An isoleucine in a loop of the target, Protein ApaG from Alteromonadaceae, is touched by three side chains of the starting binder, a 112-residue nanobody. Every structure here, and every verdict on binding, comes from computation and has not been measured.

Target sequence: MDNVDVEVKIDIQVETGYLEQHSVEEEQQYAFYYSIRIENLSDMPLQILRRYWLITDGDGDTKEVEGEGVIGKQPRLGPNQHFEYTSSAVIPTEVGVMQGSYTLSDDQGQLYQAEIPAFRLAKPSALH

Starting nanobody: EVQLVESGGGLVQAGGSLRLSCVASGIRVEVYELAWYRQPPGNERDWVATINLGGTYYADSVKGRFTVSRDNAKNTLYLQMNSLEPEDTATYYCWDALNDIWGQGTLVTVSS

In silico complex, binder last:
């Protein structure tokens, strides 16, 4: 009796930007927004349960963020459905990197991880 | 150091209103993702509302009755709770998502 592999396909698109008006550079507070679009390309419904972020600043110091849902929500995405949200991060350097994962559940309670590829946080003038 | 201090809880009749406050220090409420959670007696902590630069977001159970807002000059997060129901009885907490910091909570009791 053969098991059928269930393929989980999640598309993650990220847009970021520097928030000059929300930064206090004299205090080493550099603010960035990140906007994420999560699309379920699987042929089964999946619910986003938790998120995890690893944030690395320009000095190599790290901060981990873990919590339920995204912006508090645990969206249930049917096939080809998506969810979009925007949030922010404040780091002590002009550049940094974010990466992480989402934990998802199918209707049987099986858990999956969807990796969020690393993306850069950068003040435009720091890109020289 | 980040600190969050809630206030404004109390006893209220069903159908009534309350406004909770969360005074922040060590972060600026205008840019940080902040949330309200609540813990009913004997139950797990539930998400209530979130505010960030992208907007405001609400749990289905409170949508249309509760409003989250902030006053950047006072560095304070608010939760306006209207049309309160006995099921809204809980200790309410504010939370800073980036730093994983919770306030001490403020108790709301809604009598039938």
């Amino acid at each position: 009796m053969d098991n059928v592999d269930v393929e989980v396909k999640i598309d993650i698109q990220v847009e970021t930007g520097y928030l000059e008006q929300h930064s206090v550079e004299e205090e080493q507070q550099y603010a960035f927004y990140y906007s994420i679009r999560i699309e379920n390309l699987s042929d089964m419904p999946l619910q986003i349960l938790r998120r995890y972020w690893l944030i690395t600043d320009g000095d190599g110091d790290t901060k981990e963020v873990e919590g339920e849902g995204v912006i508090g929500k645990q969206p249930r995405l049917g096939p080809n459905q998506h969810f979009e949200y925007t949030s922010s991060a404040v780091i002590p350097t002009e550049v940094g990197v974010m990466q992480g994962s989402y934990t998802l559940s199918d209707d049987q309670g099986q858990l999956y991880q969807a990796e969020i590829p690393a993306f850069r946080l950068a003040k435009p003038s720091a890109l020289h | 150091e980040v600190q969050l201090v809630e206030s404004g809880g109390g006893l209220v009749q069903a159908g009534g209103s309350l406004r909770l406050s969360c005074v922040a220090s060590g972060i600026r409420v205008e840019v940080y993702e902040l949330a309200w959670y609540r813990q009913p007696p004997g139950n797990e902590r539930d998400w209530v509302a979130t505010i960030n630069l992208g907007g405001t977001y609400y749990a289905d159970s409170v949508k249309g009755r509760f409003t989250v807002s902030r006053d950047n000059a006072k560095n304070t997060l608010y939760l306006q709770m209207n049309s309160l129901e006995p099921e809204d009885t809980a200790t309410y907490y504010c939370w800073d998502a980036l730093n994983d910091i919770w306030g001490q909570g403020t108790l709301v009791t809604v009598s039938s």

Residues are numbered sequentially along each chain, without an antibody numbering scheme. That isoleucine is target I71, and it meets binder E33, T50 and Y57. The nanobody also reaches the target's helical H22, its strand from T86 to V90, and its K63. Each variant makes replacements in the parent sequence, meaning the best design so far.

## Variant 1: N52D

Q: What's N52D, in CDR2, likely to do to binding?

A: Likely diminish it. Binder N52 hydrogen-bonds to the backbone of target T86, whereas aspartate only rests against target S87. Binder Y57 also loses target K73. New contacts, including a salt bridge from binder E33 to target R51, do not compensate. A charge may be poorly suited to this uncharged stretch of strand.

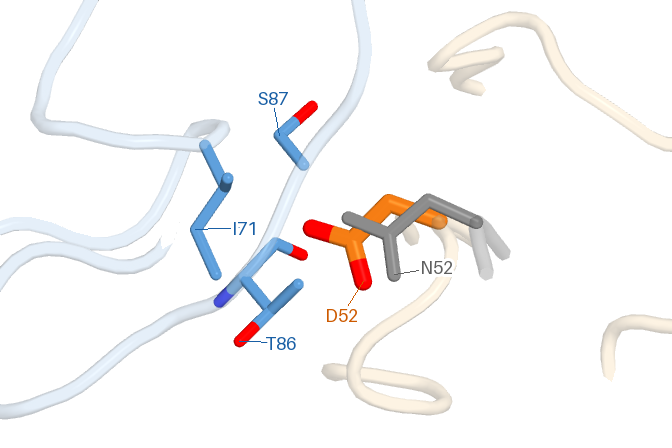
N52D beside target I71, T86 and S87, with the old side chain gray, the new one orange and target residues blue. Each close-up shows one of several predicted models, with close polar atoms joined by dashes; the description keeps to bonds found in a majority of the models.

## Variant 2: R28W

Q: What's the likely effect of R28W, in CDR1?

A: Likely a loss in binding. Like the arginine, tryptophan lies against target V24 and hydrogen-bonds to target Q29, but it gives up the bond to the backbone of target H22. That missing bond is a plausible cause.

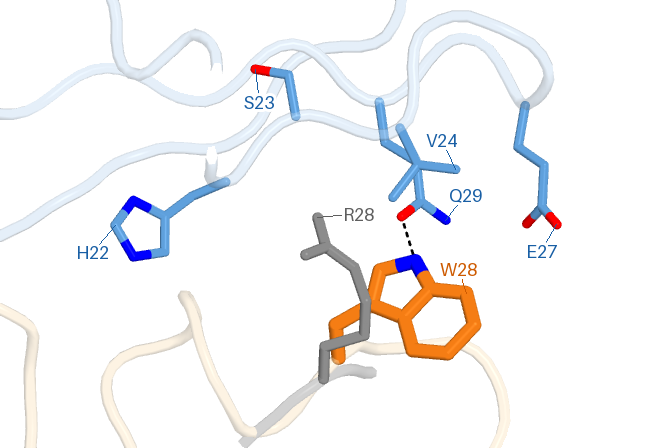
R28W with target H22, V24 and Q29.

## Variant 3: T50Y

Q: Does T50Y, in CDR2, leave predicted binding better or worse than the parent sequence's?

A: Far worse. Binder T50 both nestles against target I71 and hydrogen-bonds to its backbone. With tyrosine, no reliable bound arrangement emerges, so its contacts cannot be read. The ring is probably too large for the space.

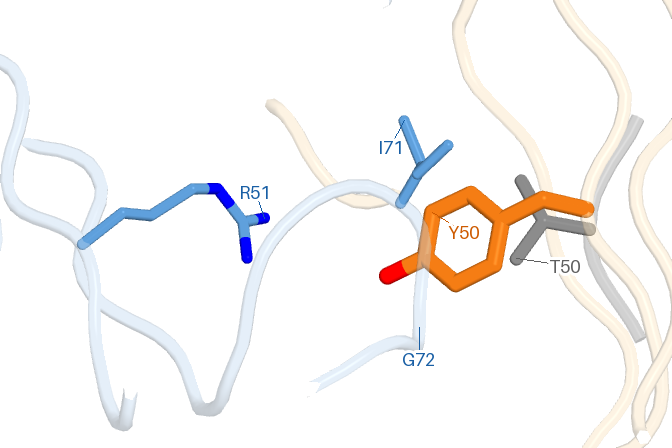
T50Y near target R51, I71 and G72.

## Variant 4: R28Q

Q: What's R28Q, in CDR1, likely to do to binding?

A: Likely enhance it. Glutamine drops arginine's contacts with target V24 and Q29 but keeps the hydrogen bond to the H22 backbone, and binder E33 gains a salt bridge to target R51. Tryptophan made the opposite trade, which suggests the H22 bond is the one worth having. R28Q joins the parent sequence.

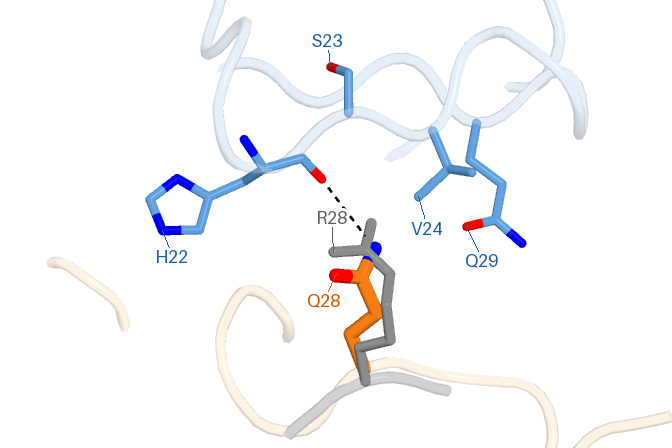
R28Q with target H22, V24 and Q29.

## Variant 5: N52Y

Q: What's the likely effect of N52Y, in CDR2?

A: Likely a large loss in binding. Tyrosine trades asparagine's hydrogen bond to the target T86 backbone for broad contact with T86, S87 and S88, while binder L53 gains contact with target H22. Touching more does not help here, perhaps because the bulky ring disturbs how CDR2 sits on the strand.

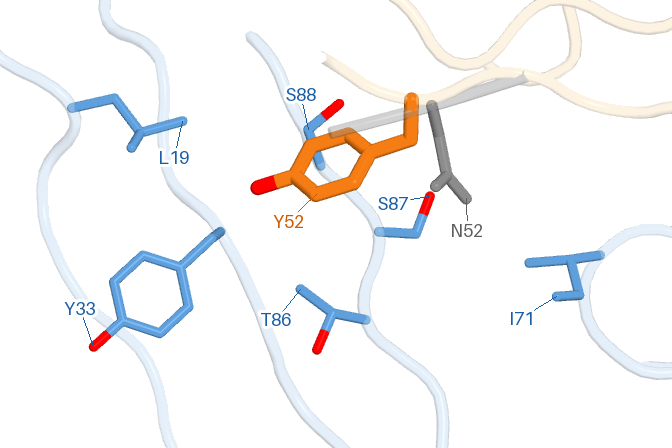
N52Y beside target T86, S87 and S88.

## Variant 6: Y32K

Q: Is predicted binding better or worse with Y32K, in CDR1?

A: Much worse. Tyrosine rests on target V90, which lysine only grazes. Binder Q28 loses its bond to target H22, and binder L98 shifts from target K63 and V90 to I55 and V65. A long, positively charged side chain here may unsettle the surrounding interface.

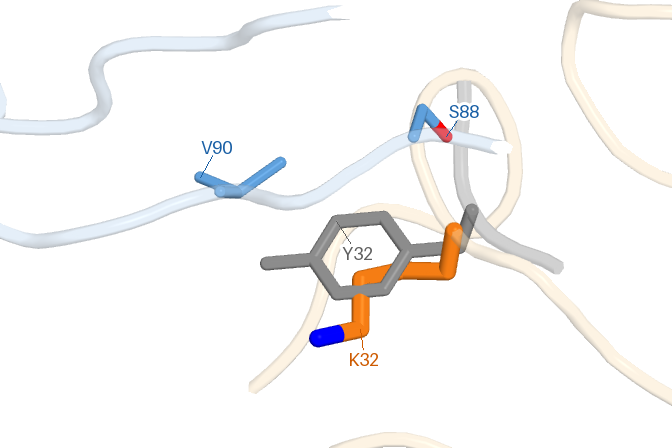
Y32K near target S88 and V90.

## Variant 7: G55N+L98Q

Q: What's G55N+L98Q, spanning CDR2 and CDR3, likely to do to binding?

A: Likely enhance it. Binder G55 has no lasting target contact, and asparagine just brushes target T86. Binder L98 leans on target K63 and V90, while glutamine lies against I55 and hydrogen-bonds to the V90 backbone. Binder V31 gains target V90, and binder N52 exchanges its bond to target T86 for contact with S87 and bonding to S88.

An amide suits an exposed backbone group, but neither replacement is tested alone, so the credit belongs to the pair. Both are carried forward.

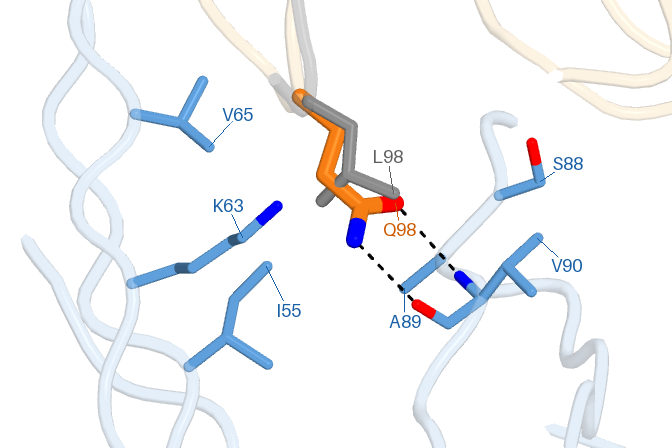
L98Q among target I55, K63 and V90.

## Variant 8: A97Y

Q: What's the likely effect of A97Y, in CDR3?

A: Likely no real change. Alanine scarcely reaches target R51 and V65. Tyrosine hydrogen-bonds to R51 and presses against R51, W53, V65 and E66. Other contacts shuffle, with binder Q98 losing target I55, for example. The contacts do not show why so much added surface brings no gain, and A97 stays.

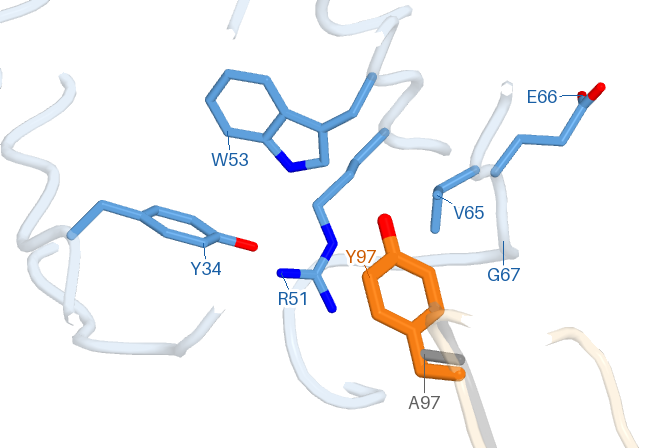
A97Y with target R51, W53, V65 and E66.

## Variant 9: Y57L

Q: Does Y57L, in CDR2, make predicted binding better or worse?

A: Worse. Tyrosine covers target I71 and Y85, whereas leucine keeps I71 and exchanges Y85 for K73. Binder N52 adds hydrogen bonds to target T86 and S87, to no net benefit. A broad aromatic ring may cover this patch better than a branched side chain.

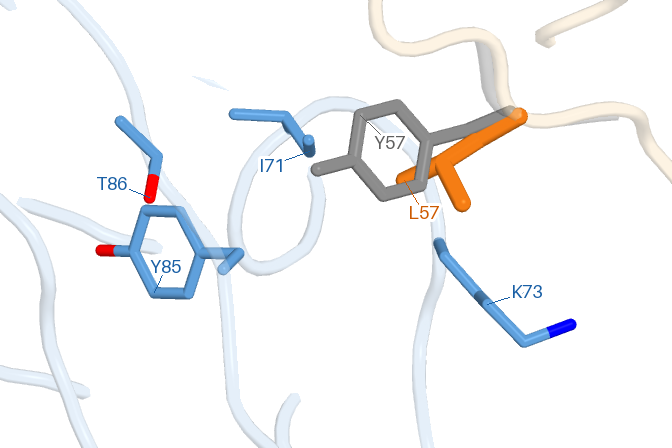
Y57L with target I71, K73 and Y85.

## Variant 10: N52V

Q: What's N52V, in CDR2, likely to do to binding?

A: Likely enhance it. In this parent sequence, asparagine touches target S87 and hydrogen-bonds to S88. Valine keeps only the S87 contact, but binder W47 now reaches target I71 and binder Y57 reaches K73. Together with the aspartate and tyrosine results, this suggests that compact size and lack of charge matter more here than hydrogen bonding. N52V enters the parent sequence.

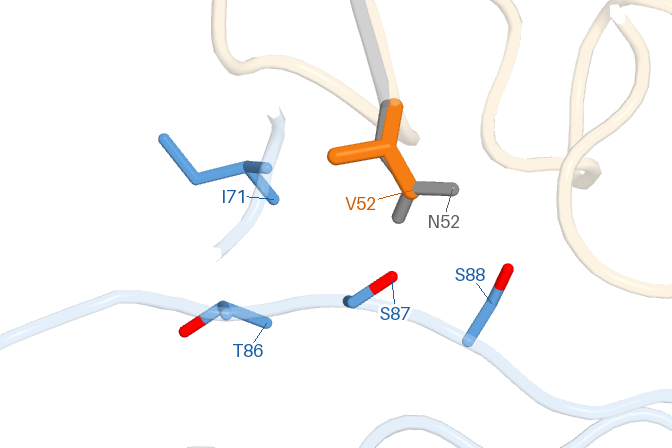
N52V beside target I71, S87 and S88.

## Variant 11: Y32Q

Q: What's the likely effect of Y32Q, in CDR1?

A: Likely no real change. Glutamine gives up tyrosine's packing on target V90 and only skims S88 and V90. The ring therefore seems dispensable in this parent sequence, though Y32 is retained.

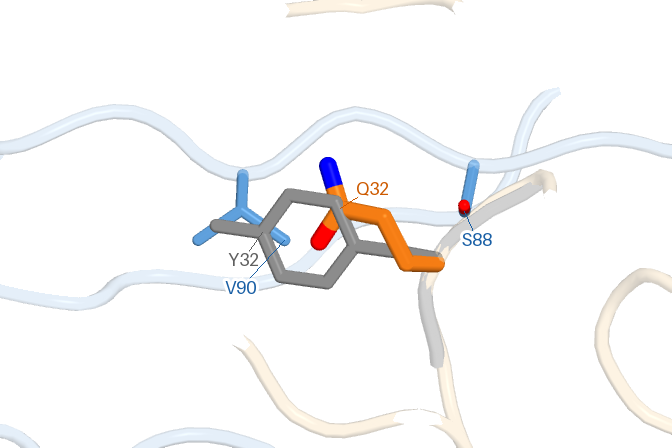
Y32Q near target S88 and V90.

## Variant 12: Y32D

Q: Is predicted binding better or worse with Y32D, in CDR1?

A: Neither; it looks about equal. Aspartate also leaves tyrosine's place on target V90, making only faint contact there and with S88. Binder W47 loses target I71 and binder Y57 loses K73, without evident cost. Lysine's earlier penalty may thus reflect its positive charge or length, although it was tried in a different parent sequence.

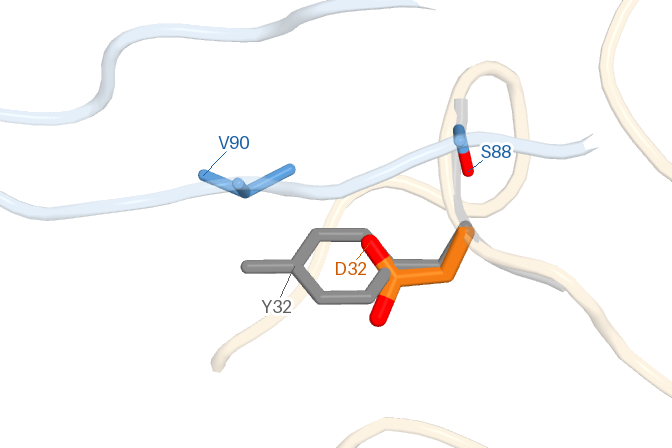
Y32D near target S88 and V90.

## Variant 13: N55L

Q: What's N55L, in CDR2, likely to do to binding?

A: Likely nothing. Leucine settles against target T86, which asparagine hardly touches. The position probably lies at the rim of the interface, where a little extra nonpolar contact is worth little. N55 stays.

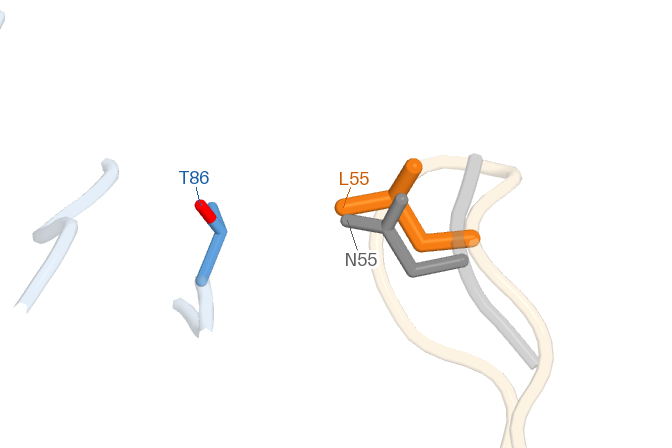
N55L next to target T86.

## Variant 14: E30I

Q: What's the likely effect of E30I, in CDR1?

A: Likely no real change. Glutamate both lies against target H22 and hydrogen-bonds to it, while isoleucine keeps only the packing. The bond may add little, since water can compete for an exposed polar group.

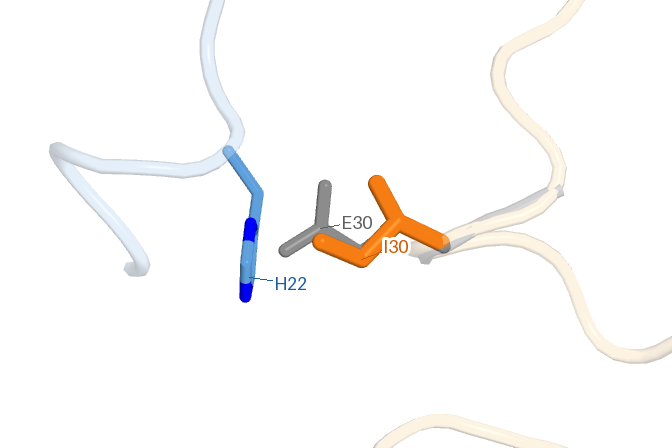
E30I against target H22.

## Variant 15: E30Q

Q: Does E30Q, in CDR1, leave predicted binding better or worse?

A: Neither; the two look about level. Glutamine keeps glutamate's shape and its contact with target H22, but loses the charge and the hydrogen bond. As with isoleucine, touching the histidine appears to be enough. E30 remains.

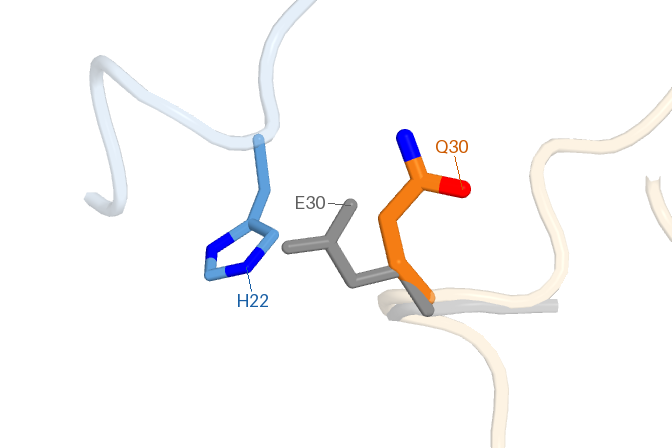
E30Q against target H22.

## Variant 16: L53H+N99Y

Q: What's L53H+N99Y, spanning CDR2 and CDR3, likely to do to binding?

A: Likely diminish it. Binder L53 sits on target L19 and S88, while histidine keeps L19 and swaps S88 for Y33. Binder N99 hydrogen-bonds to target K63, which tyrosine merely leans on. Binder Q28 gains a bond to target Q29. The cost could come from a more polar residue beside L19, from the lost K63 bond, or from both.

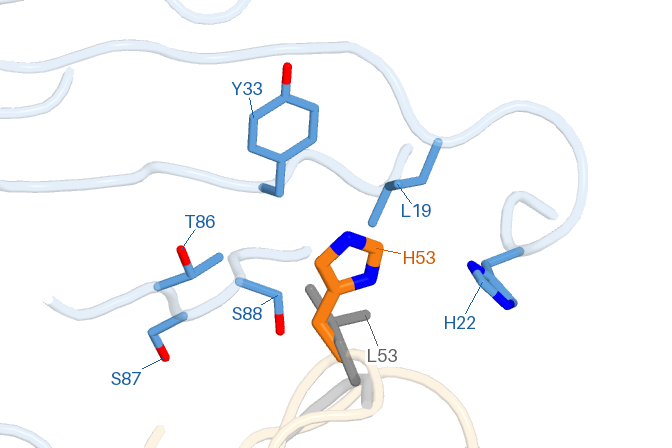
L53H with target L19, Y33 and S88.

## Variant 17: T50K

Q: What's the likely effect of T50K, in CDR2?

A: Likely a large loss in binding. Lysine still touches target I71 but loses threonine's hydrogen bond to its backbone, and it brings a positive charge close to target R51. Binder W47 also loses I71. Repulsion probably contributes, and since tyrosine fares badly too, the site seems to need a small side chain that preserves the bond.

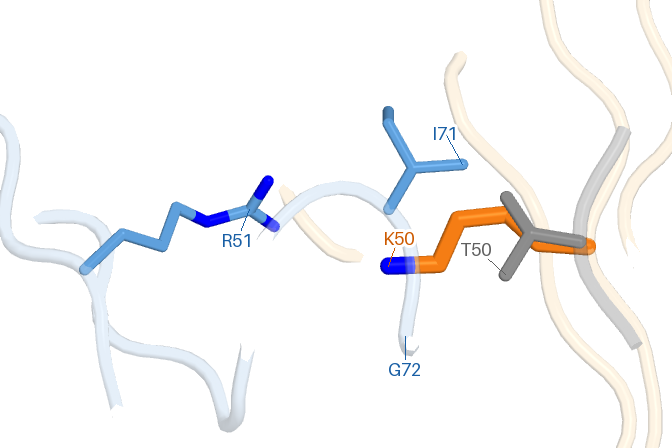
T50K near target R51 and I71.

## Variant 18: E30H+A97L

Q: Is predicted binding better or worse with E30H+A97L, in CDR1 and CDR3?

A: Neither; it looks about the same. Histidine keeps glutamate's contact with target H22, without the hydrogen bond. Leucine packs against target R51 and V65, which alanine only approaches. Opposing effects could cancel, but the result agrees with the tolerance already seen at both positions. Neither replacement is kept.

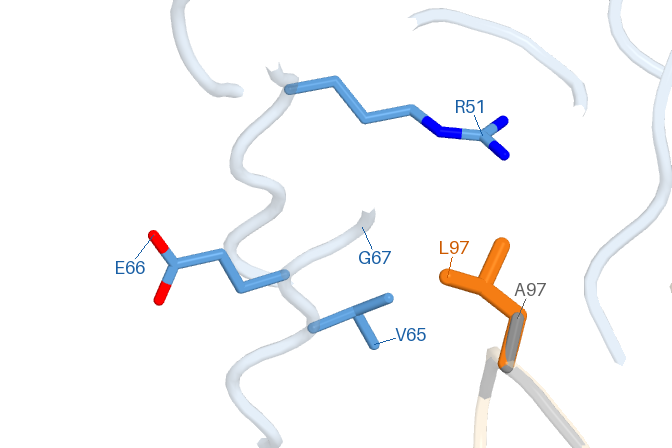
A97L with target R51 and V65.

## The resulting design

The best design comes from variant 10 and carries R28Q+N52V+G55N+L98Q. Its interface is modelled with confidence, and its predicted binding is far better than that of the starting nanobody.

Final nanobody: EVQLVESGGGLVQAGGSLRLSCVASGIQVEVYELAWYRQPPGNERDWVATIVLGNTYYADSVKGRFTVSRDNAKNTLYLQMNSLEPEDTATYYCWDAQNDIWGQGTLVTVSS

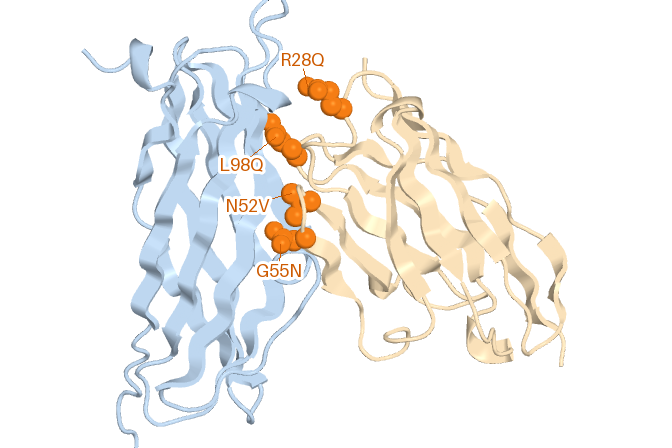
The whole final complex, with the target pale blue, the binder pale orange and side chains that differ from the start as orange spheres.

## What the target wants

Around target I71, the predictions favor a small hydrogen-bonding threonine at binder position 50 and an aromatic ring at 57. Binder W47 and E33 complete this patch, with E33 pairing with target R51, though neither is varied. Binder K63 lies near the like-charged target K73, with untested consequences.

Along the target strand from T86 to V90, they favor a compact, uncharged residue at binder position 52, with valine the best tried. Glutamine at 98, bonded to the target V90 backbone, is favored as part of a pair with N55. At target H22, they favor a glutamine at binder position 28 that bonds to the backbone. Binder L53 and N99 are best kept, as replacing them together lowers predicted binding.

Binder positions 30, 55 and 97 accept varied side chains with no predicted gain, and 32 accepts glutamine or aspartate. The predictions argue most strongly against tyrosine or lysine at 50, tyrosine at 52 and lysine at 32, and also against aspartate at 52, tryptophan at 28 and leucine at 57. Overall, they favor side chains that fit the available space and charge over those that simply touch more of the target.